The target is a DUF4125 domain-containing protein from Megasphaera. Its binding site combines helices rich in aromatic and methionine side chains with loops that offer charges and backbone hydrogen bonds.

Target sequence: MTDLPTSKEDLIAKLIHMEWDMFTAVHNTAGRALCQDDKKTFLIMRTSQFMAWDVPTLCRYYCDVYDAKIHQHNLMTDKYGYMMETTHPAEYAAIKNELPAISMEKRQMIYQILRQQRHWLEATAGAYPNILRSGRPIRQSQAAKGDTAFETYTQGELMTYSIDTLNALWAHMQSLKAKGRNLNEEILQYTAKLYGLNGIAEL

We start from this 75-residue minibinder: SKKRDILILLYFALDYFMKDIYPKLKEKIKKIIDGNYTSEDLDEVISELKKVRNYNYDLAGVVGALEYLKEERKK

The two are predicted to dock like this:
């Protein structure tokens, strides 16, 4: 940690600022087209996730984002590249060496986290079917060829995390599970609140 | 590189749209990936992406990539 935030809110604000810079750098490479609505959606969605995380996980992720920033790695682009391993393996082979390598230890942790996330998303969708109205399935085995399931998005993002962040996230997830809580549901509750809605059913 | 980043974003967009709901849109995105596209193809995909990106901010990067390609074709 190169700078210690004074509160969880300060930590989240710093994270979002750095991530927004990475997000907009993609547009600077391809041309700028962002508007105020894009920034609002980004802010709501990232705040929702970070509010649902505990401080230890946020601190570790802050280090990841900061390290990526100073080494000129764009985690947003890396996420999309990692997703291609599942959806376009031949094309992924051509770009694989330009992405950070994923150790077996890290892959094992990602699969463990992903398994838990899938169960939580399935439970939340059972209670709130509207969150699946796009038609996108939760598991890649349920997706038509050439389509992306929700778990493939999650996997791509997890592959950008350091092992330290993955360990902290897993510990947070196990703590929530022990209390009968569901991280996916809590993220969606924050999203609904930030959009000014009266609950997940209104998303 | 910029070319690589654009390609990655286009594959993301291709996979984002469900084939049984958006078959014509996915076909146009594939044409853009393959380099076999018109200015109309770019305009149509940009228009469709703008309709949905408020629910998925990742698509804003794809709009940027397509607008870059559109400007390159004018040269």
């Amino acid at each position: 940690m190169t700078d210690l935030p004074t509160s969880k809110e300060d930590l989240i604000a710093k994270l979002i600022h750095m991530e927004w810079d990475m997000f907009t750098a993609v547009h600077n490479t391809a041309g700028r087209a962002l508007c105020q609505d894009d920034k609002k959606t980004f802010l709501i969605m990232r705040t929702s996730q970070f509010m649902a995380w505990d401080v230890p996980t946020l601190c570790r992720y802050y280090c990841d984002v900061y390290d990526a920033k100073i080494h000129q790695h764009n985690l947003m682009t890396d996420k999309y590249g990692y997703m291609m391993e599942t959806t376009h393996p031949a094309e992924y082979a051509a770009i694989k060496n330009e992405l950070p390598a994923i150790s077996m230890e890290k892959r094992q942790m990602i699969y463990q986290i992903l398994r838990q996330q899938r169960h939580w998303l399935e439970a939340t969708a059972g209670a709130y079917p509207n969150i699946l109205r796009s038609g996108r399935p939760i598991r890649q085995s349920q997706a038509a060829k050439g389509d992306t399931a929700f778990e493939t998005y999650t996997q791509g993002e997890l592959m950008t995390y350091s092992i330290d962040t993955l360990n902290a996230l897993w510990a947070h997830m196990q703590s929530l599970k022990a209390k009968g809580r569901n991280l996916n549901e809590e993220i969606l509750q924050y999203t609904a609140k930030l959009y000014g809605l009266n609950g997940i059913a209104e998303l | 590189s910029k070319k690589r980043d654009i390609l990655i974003l286009l594959y993301f967009a291709l996979d984002y749209f469900m084939k049984d709901i958006y078959p014509k849109l996915k076909e146009k995105i594939k044409k853009i990936i393959d380099g076999n596209y018109t200015s109309e193809d770019l305009d149509e995909v940009i228009s469709e992406l703008k309709k949905v990106r408020n629910y998925n901010y990742d698509l804003a990067g794809v709009v940027g990539a397509l607008e870059y390609l559109k400007e390159e074709r004018k040269k």

Every structure here is predicted, and every verdict on binding is computed from those structures, not measured. Each round makes swaps in the best binder so far, which we call the reference.

## Round 1: positions 26 and 54

Binder Lys26 bonds to target Gly146 and Asp147, and Asn54's backbone to target Thr41. Which is predicted to bind more tightly, the Lys26→Tyr, Asn54→Tyr variant or the reference?

The reference. Tyr54 adds contact with target Tyr195, but Tyr26 only grazes target Gly146. Losing the lysine's salt bridge may outweigh the new packing.

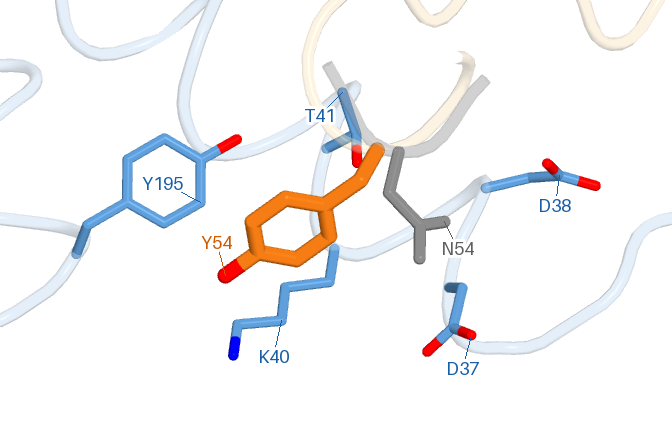
Asn54→Tyr near target Thr41 and Tyr195, with the old side chain gray, the new one orange and target residues blue. Here and below, any dashes link polar atoms that lie close in one sampled model; the description keeps to bonds found in a majority of the models.

## Round 2: positions 9 and 19

Leu9, on the binder's first helix, rests against target Val26 and Tyr80, while Lys19's backbone bonds to target Asp147. How do Leu9→Asp and Lys19→Leu alter recognition?

Predicted recognition worsens sharply, and the binder cannot be placed reliably. Putting a charge against a hydrophobic patch is a likely cause.

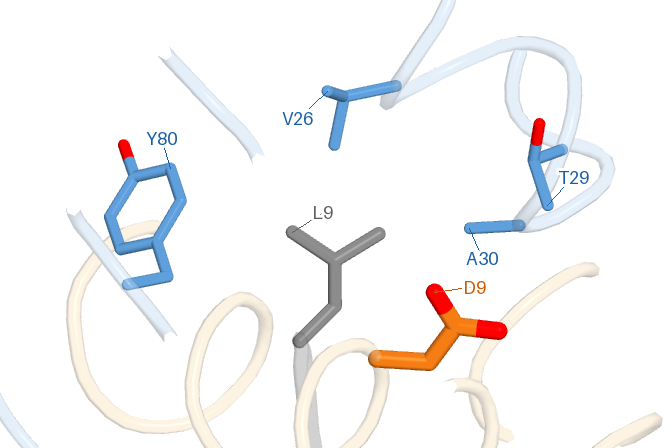
Leu9→Asp with target Val26 and Tyr80.

## Round 3: positions 15 and 53

Binder Asp15 hydrogen-bonds to target Thr87, His88 and Thr148, and Arg53 pairs with target Asp38. Would Asp15→Val and Arg53→Asn disrupt binding?

Yes, predicted binding weakens. The binder shifts, Val15 meets target Met84, His88 and Glu91, and Asn53 finds no lasting partner. The lost polar links probably helped position the binder.

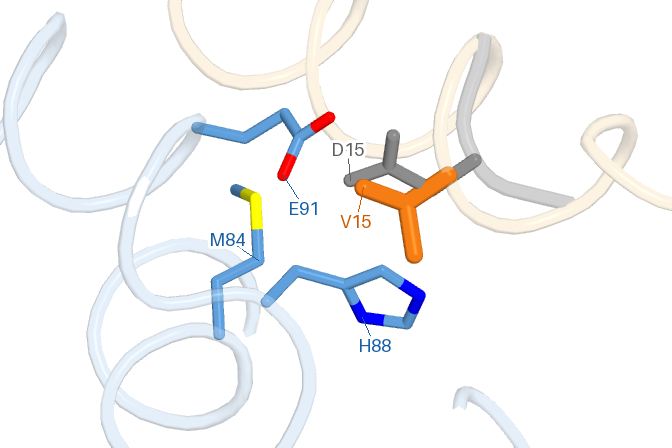
Asp15→Val with target Met84, His88 and Glu91, the old binder overlaid on the new pose.

## Round 4: positions 17 and 19

In a binder loop, Phe17 brushes target Asp147, which also bonds to Lys19's backbone. Do Phe17→Leu and Lys19→Ser reduce affinity?

No, they raise predicted affinity greatly, and both enter the reference. Ser19 adds a side-chain hydrogen bond to target Asp147, Leu17 stays marginal, and binder Ile8 reaches target Met84. The loop may settle better with these side chains, though neither swap can take the credit alone.

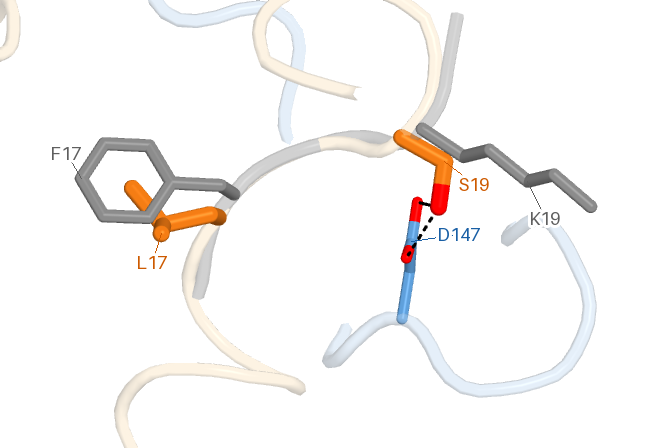
Lys19→Ser and Phe17→Leu beside target Asp147.

## Round 5: positions 16 and 68

Binder Tyr16 lies against target Arg136, and Tyr68 against target Thr29. Do Tyr16→Leu and Tyr68→Ile make a better or a worse binder?

A much worse one, by prediction. Leu16 keeps only a backbone bond to target Arg136, and Ile68 makes no consistent contact. The shorter side chains probably cannot replace the rings' packing.

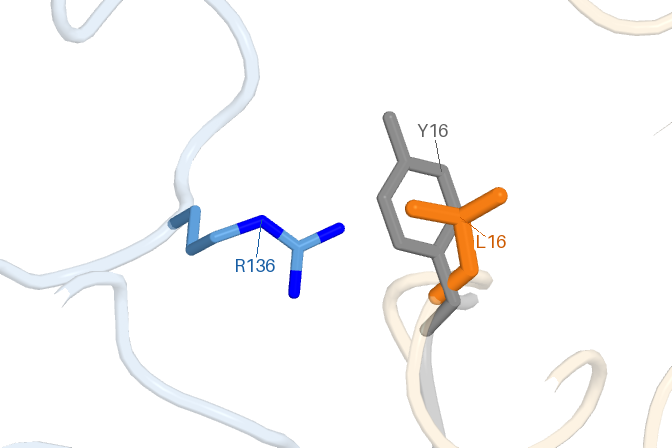
Tyr16→Leu beside target Arg136.

## Round 6: positions 4 and 15

Binder Arg4 touches target Ile95 and pairs with target Glu98, while Asp15 bonds to target Thr87, His88 and Thr148. Compare the Arg4→Asp, Asp15→Ser variant with the reference: which holds on more tightly?

The variant is predicted to, and it becomes the reference. Ser15 keeps the backbone bonds to target Thr148 and adds one from its hydroxyl. Since Asp4 faces a like charge in target Glu98, we may suspect the serine helps, but the effects are not separated.

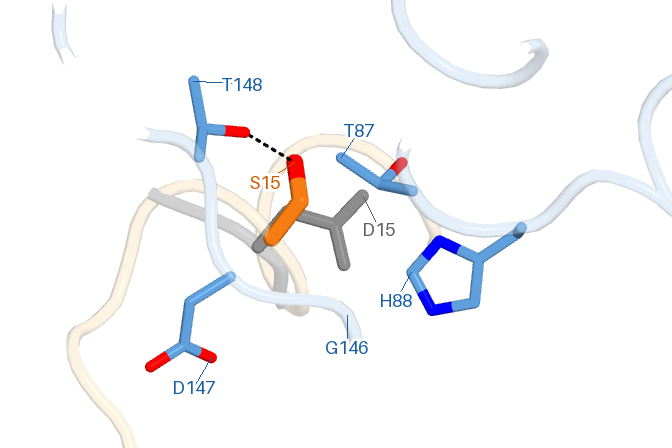
Asp15→Ser among target Thr87, His88 and Thr148.

## Round 7: positions 14 and 18

Binder Leu14 skims target His88, Gly146 and Asp147, and Met18 covers target Gly135, Arg136 and Asp147. What do Leu14→Glu and Met18→Pro do to recognition?

Modelled recognition falls steeply, with no dependable bound arrangement. Glutamate might be repelled by target Asp147, but we have no contacts to confirm it.

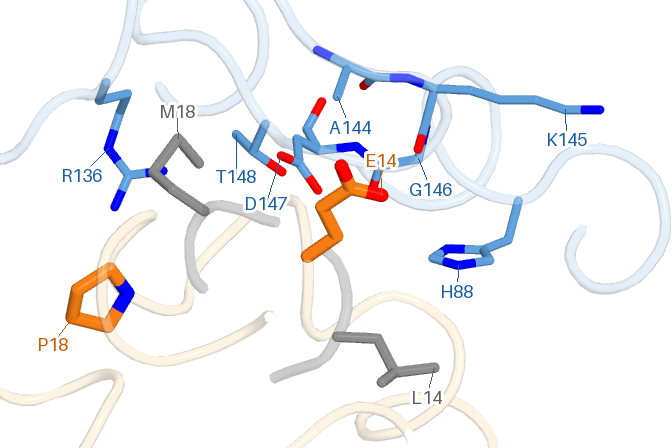
Met18→Pro and Leu14→Glu overlaid on the earlier pose, near target His88, Arg136 and Asp147.

## Round 8: positions 11 and 57

Binder Tyr11 sits against target Met84, His88 and Glu91. Tyr57, on the binder's fourth helix, meets target Thr41, Phe42, Met45 and Arg46. Would Tyr11→Lys and Tyr57→Leu disrupt binding?

Yes, predicted binding suffers badly. Lys11 forms a salt bridge with target Glu91 but leaves target Met84, and Leu57 touches target Phe23 and Phe42. A new charge pair apparently cannot repay the lost aromatic packing.

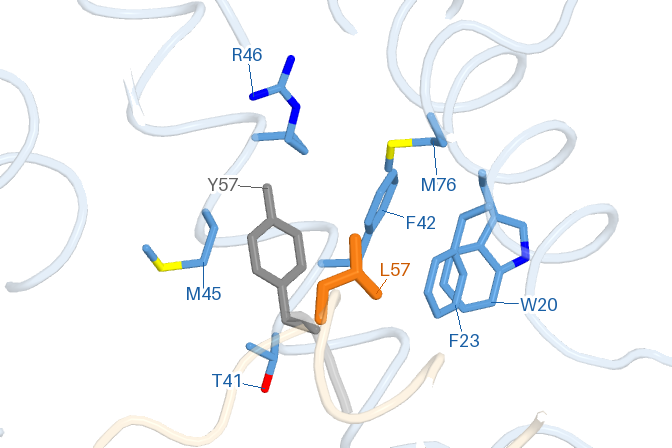
Tyr57→Leu among target Phe23, Phe42 and Met45.

## Round 9: positions 55 and 60

Binder Tyr55 has no regular partner, and Ala60 touches target Phe23 and His27. Do Tyr55→Asn and Ala60→Leu lower affinity?

No, computed affinity stays about level, and we keep the reference. Asn55 hardly reaches the target, while Leu60 fits against target Phe23 and Asp38, suggesting room for a larger side chain.

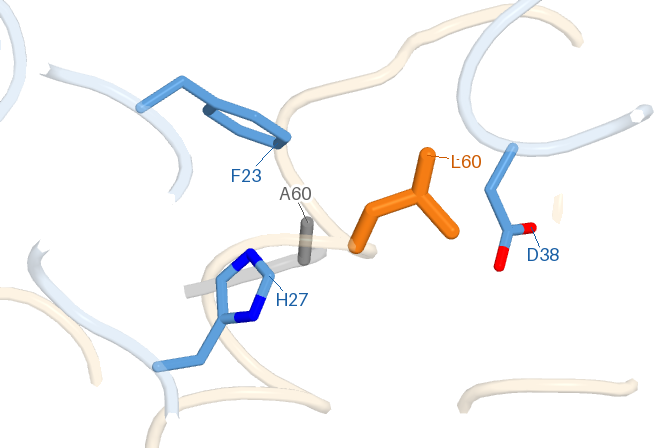
Ala60→Leu with target Phe23, His27 and Asp38.

## Round 10: positions 56 and 68

Binder Asn56 hydrogen-bonds to target Asp38, and Tyr68 leans on target Thr29. Is the binder better or worse with Asn56→Leu and Tyr68→Asp?

Far worse in the prediction, which yields no trustworthy complex. Leucine's side chain cannot hydrogen-bond and aspartate lacks the ring, so either loss could be responsible.

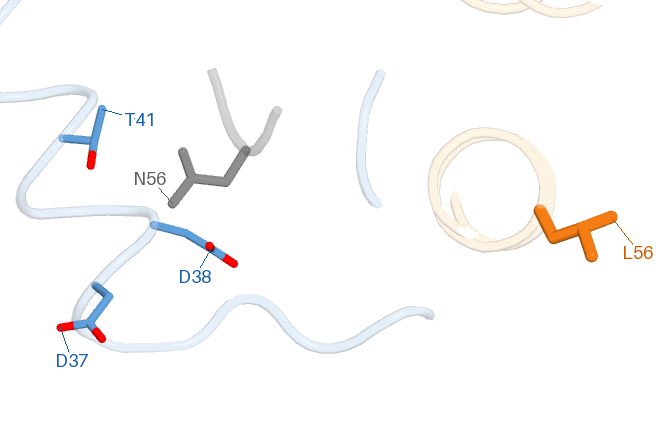
Asn56→Leu overlaid on the earlier pose, near target Asp37, Asp38 and Thr41.

## Round 11: positions 57 and 67

Binder Tyr57 occupies the patch around target Phe42, and Glu67 forms a salt bridge with target Arg32. Which binds more tightly, the Tyr57→Ile, Glu67→Gln variant or the reference?

Neither; their predictions look equivalent, so the reference stands. Ile57 contacts target Phe23, Asp38 and Phe42, while Gln67 just brushes target Arg32 and its neighbours. The salt bridge seems dispensable, and a branched hydrophobic residue seems adequate at 57.

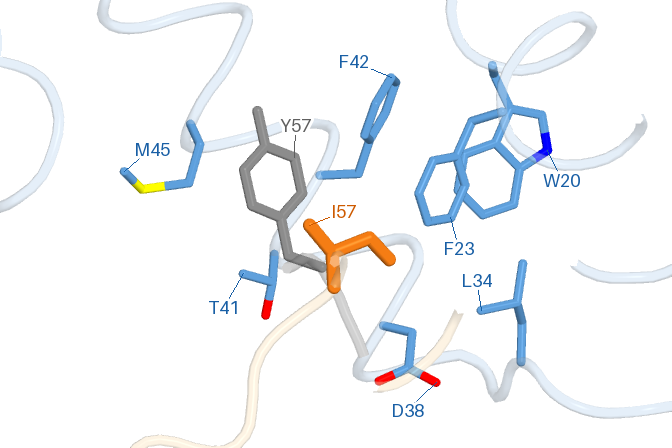
Tyr57→Ile among target Phe23, Asp38 and Phe42.

## Round 12: positions 19 and 57

Binder Ser19 bonds to target Asp147 through backbone and side chain, and Tyr57 still lies by target Phe42. How do Ser19→Glu and Tyr57→Phe change recognition?

Predicted recognition is essentially unchanged, and neither swap is kept. Phe57 nestles among target Phe23, Thr41, Phe42 and Met45. Glu19 retains the backbone bond despite the neighbouring like charge, suggesting that serine's hydroxyl is not essential.

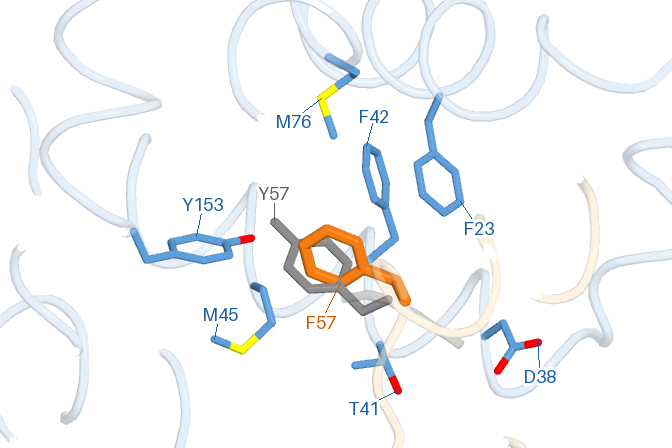
Tyr57→Phe among target Phe23, Thr41, Phe42 and Met45.

## Round 13: positions 12 and 67

Binder Phe12 presses on target Tyr80, Met83 and Tyr153, and Glu67 pairs with target Arg32. Would Phe12→Ala and Glu67→Asn upset binding?

Yes, severely: the prediction no longer settles on a complex. Because round 11 tolerated losing that salt bridge, the gap left by the phenyl ring is the likelier cause.

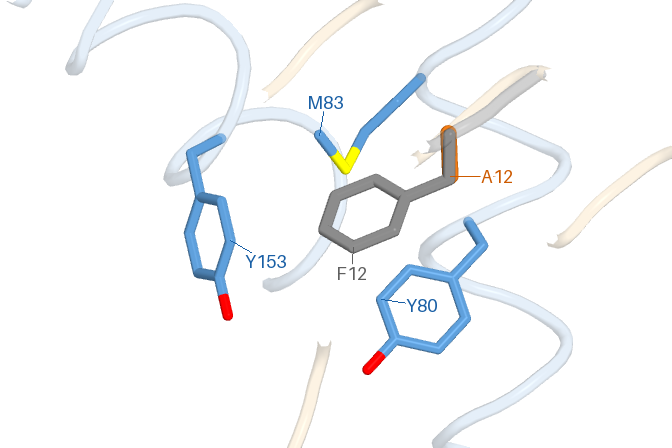
Phe12→Ala overlaid on the earlier pose, with target Tyr80, Met83 and Tyr153.

## Round 14: positions 4 and 18

Binder Asp4 sits beside target Glu98, and Met18 against target Gly135, Arg136 and Asp147. Do Asp4→Arg and Met18→Pro reduce affinity?

No, predicted affinity rises, and both join the reference. Arg4 regains target Ile95 and the salt bridge to target Glu98, while Pro18 touches only target Gly135. Turning repulsion into attraction plausibly helps, and tolerance of proline here points toward Glu14 as the trouble in round 7.

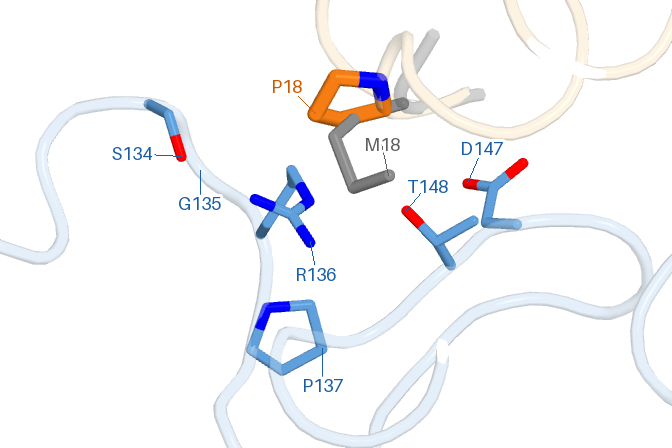
Met18→Pro beside target Gly135, Arg136 and Asp147.

## Round 15: positions 11 and 57

Binder Tyr11 spans target Met84, His88 and Glu91, and Tyr57 now supplements its packing with a hydrogen bond to target Tyr153. Do Tyr11→Gly and Tyr57→Leu give a better or a worse binder?

A far worse one, as modelled. Gly11 scarcely reaches target His88, whereas Leu57 still meets target Phe23, Asp38, Thr41 and Phe42. With isoleucine tolerated at 57, suspicion falls mainly on losing Tyr11.

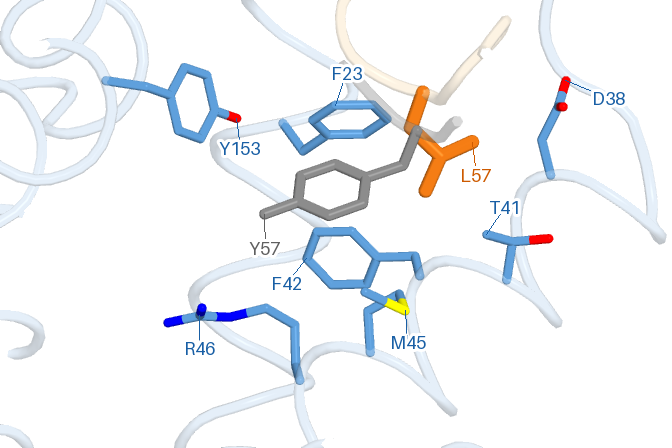
Tyr57→Leu among target Phe23, Asp38, Thr41 and Phe42.

## Round 16: positions 54 and 57

Binder Asn54 touches target Ser134, and Tyr57 bonds to target Tyr153 from its hydrophobic patch. Between the Asn54→Gly, Tyr57→Phe variant and the reference, which binds more tightly?

Neither, by prediction, so the reference stays. Gly54 loses contact, while Phe57 keeps target Phe23, Phe42 and Met45. Packing evidently matters more at 57 than the hydroxyl does.

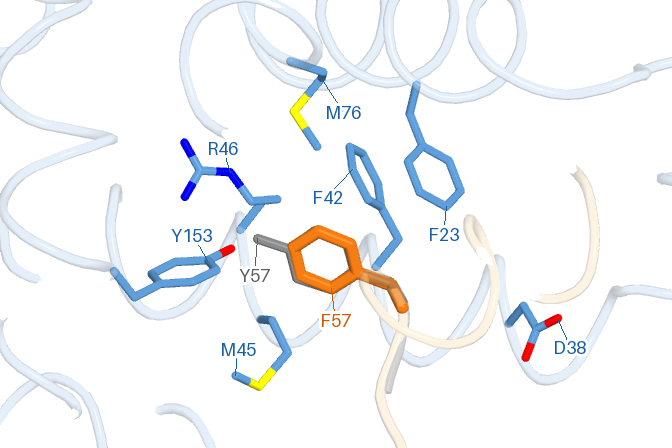
Tyr57→Phe with target Phe23, Phe42, Met45 and Tyr153.

## What the target wants

The best design is that of round 14, predicted to bind far better than the start. It carries Asp15→Ser, Phe17→Leu, Met18→Pro and Lys19→Ser.

Its sequence: SKKRDILILLYFALSYLPSDIYPKLKEKIKKIIDGNYTSEDLDEVISELKKVRNYNYDLAGVVGALEYLKEERKK

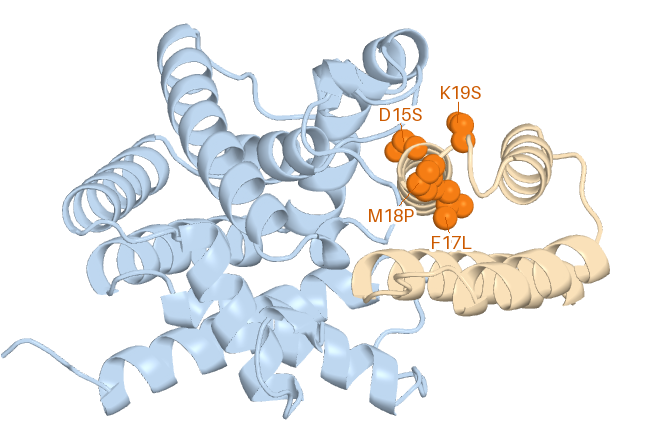
The final complex, with the target pale blue, the binder pale orange and side chains that differ from the start as orange spheres.

The predictions favor a hydrophobic face on the binder's first helix: aliphatic Ile8 and Leu9 and aromatic Tyr11 and Phe12, set against the target surface around Tyr80, Met83 and Met84. Flanking it, they prefer arginine at 4, opposite target Glu98, and a small polar serine at 15, beside target Thr148. The following binder loop does well with Leu17, Pro18 and Ser19, whose backbone holds target Asp147.

On the fourth helix, they favor a hydrophobic residue at 57 against target Phe23 and Phe42, with tyrosine, phenylalanine and isoleucine all serving. Binder Tyr16, Lys26, Asn56 and Tyr68 look worth keeping, though each was changed only alongside another residue. With the same caution, the predictions argue against acidic residues at 9 or 14, valine at 15, and removing the rings at 11 or 12.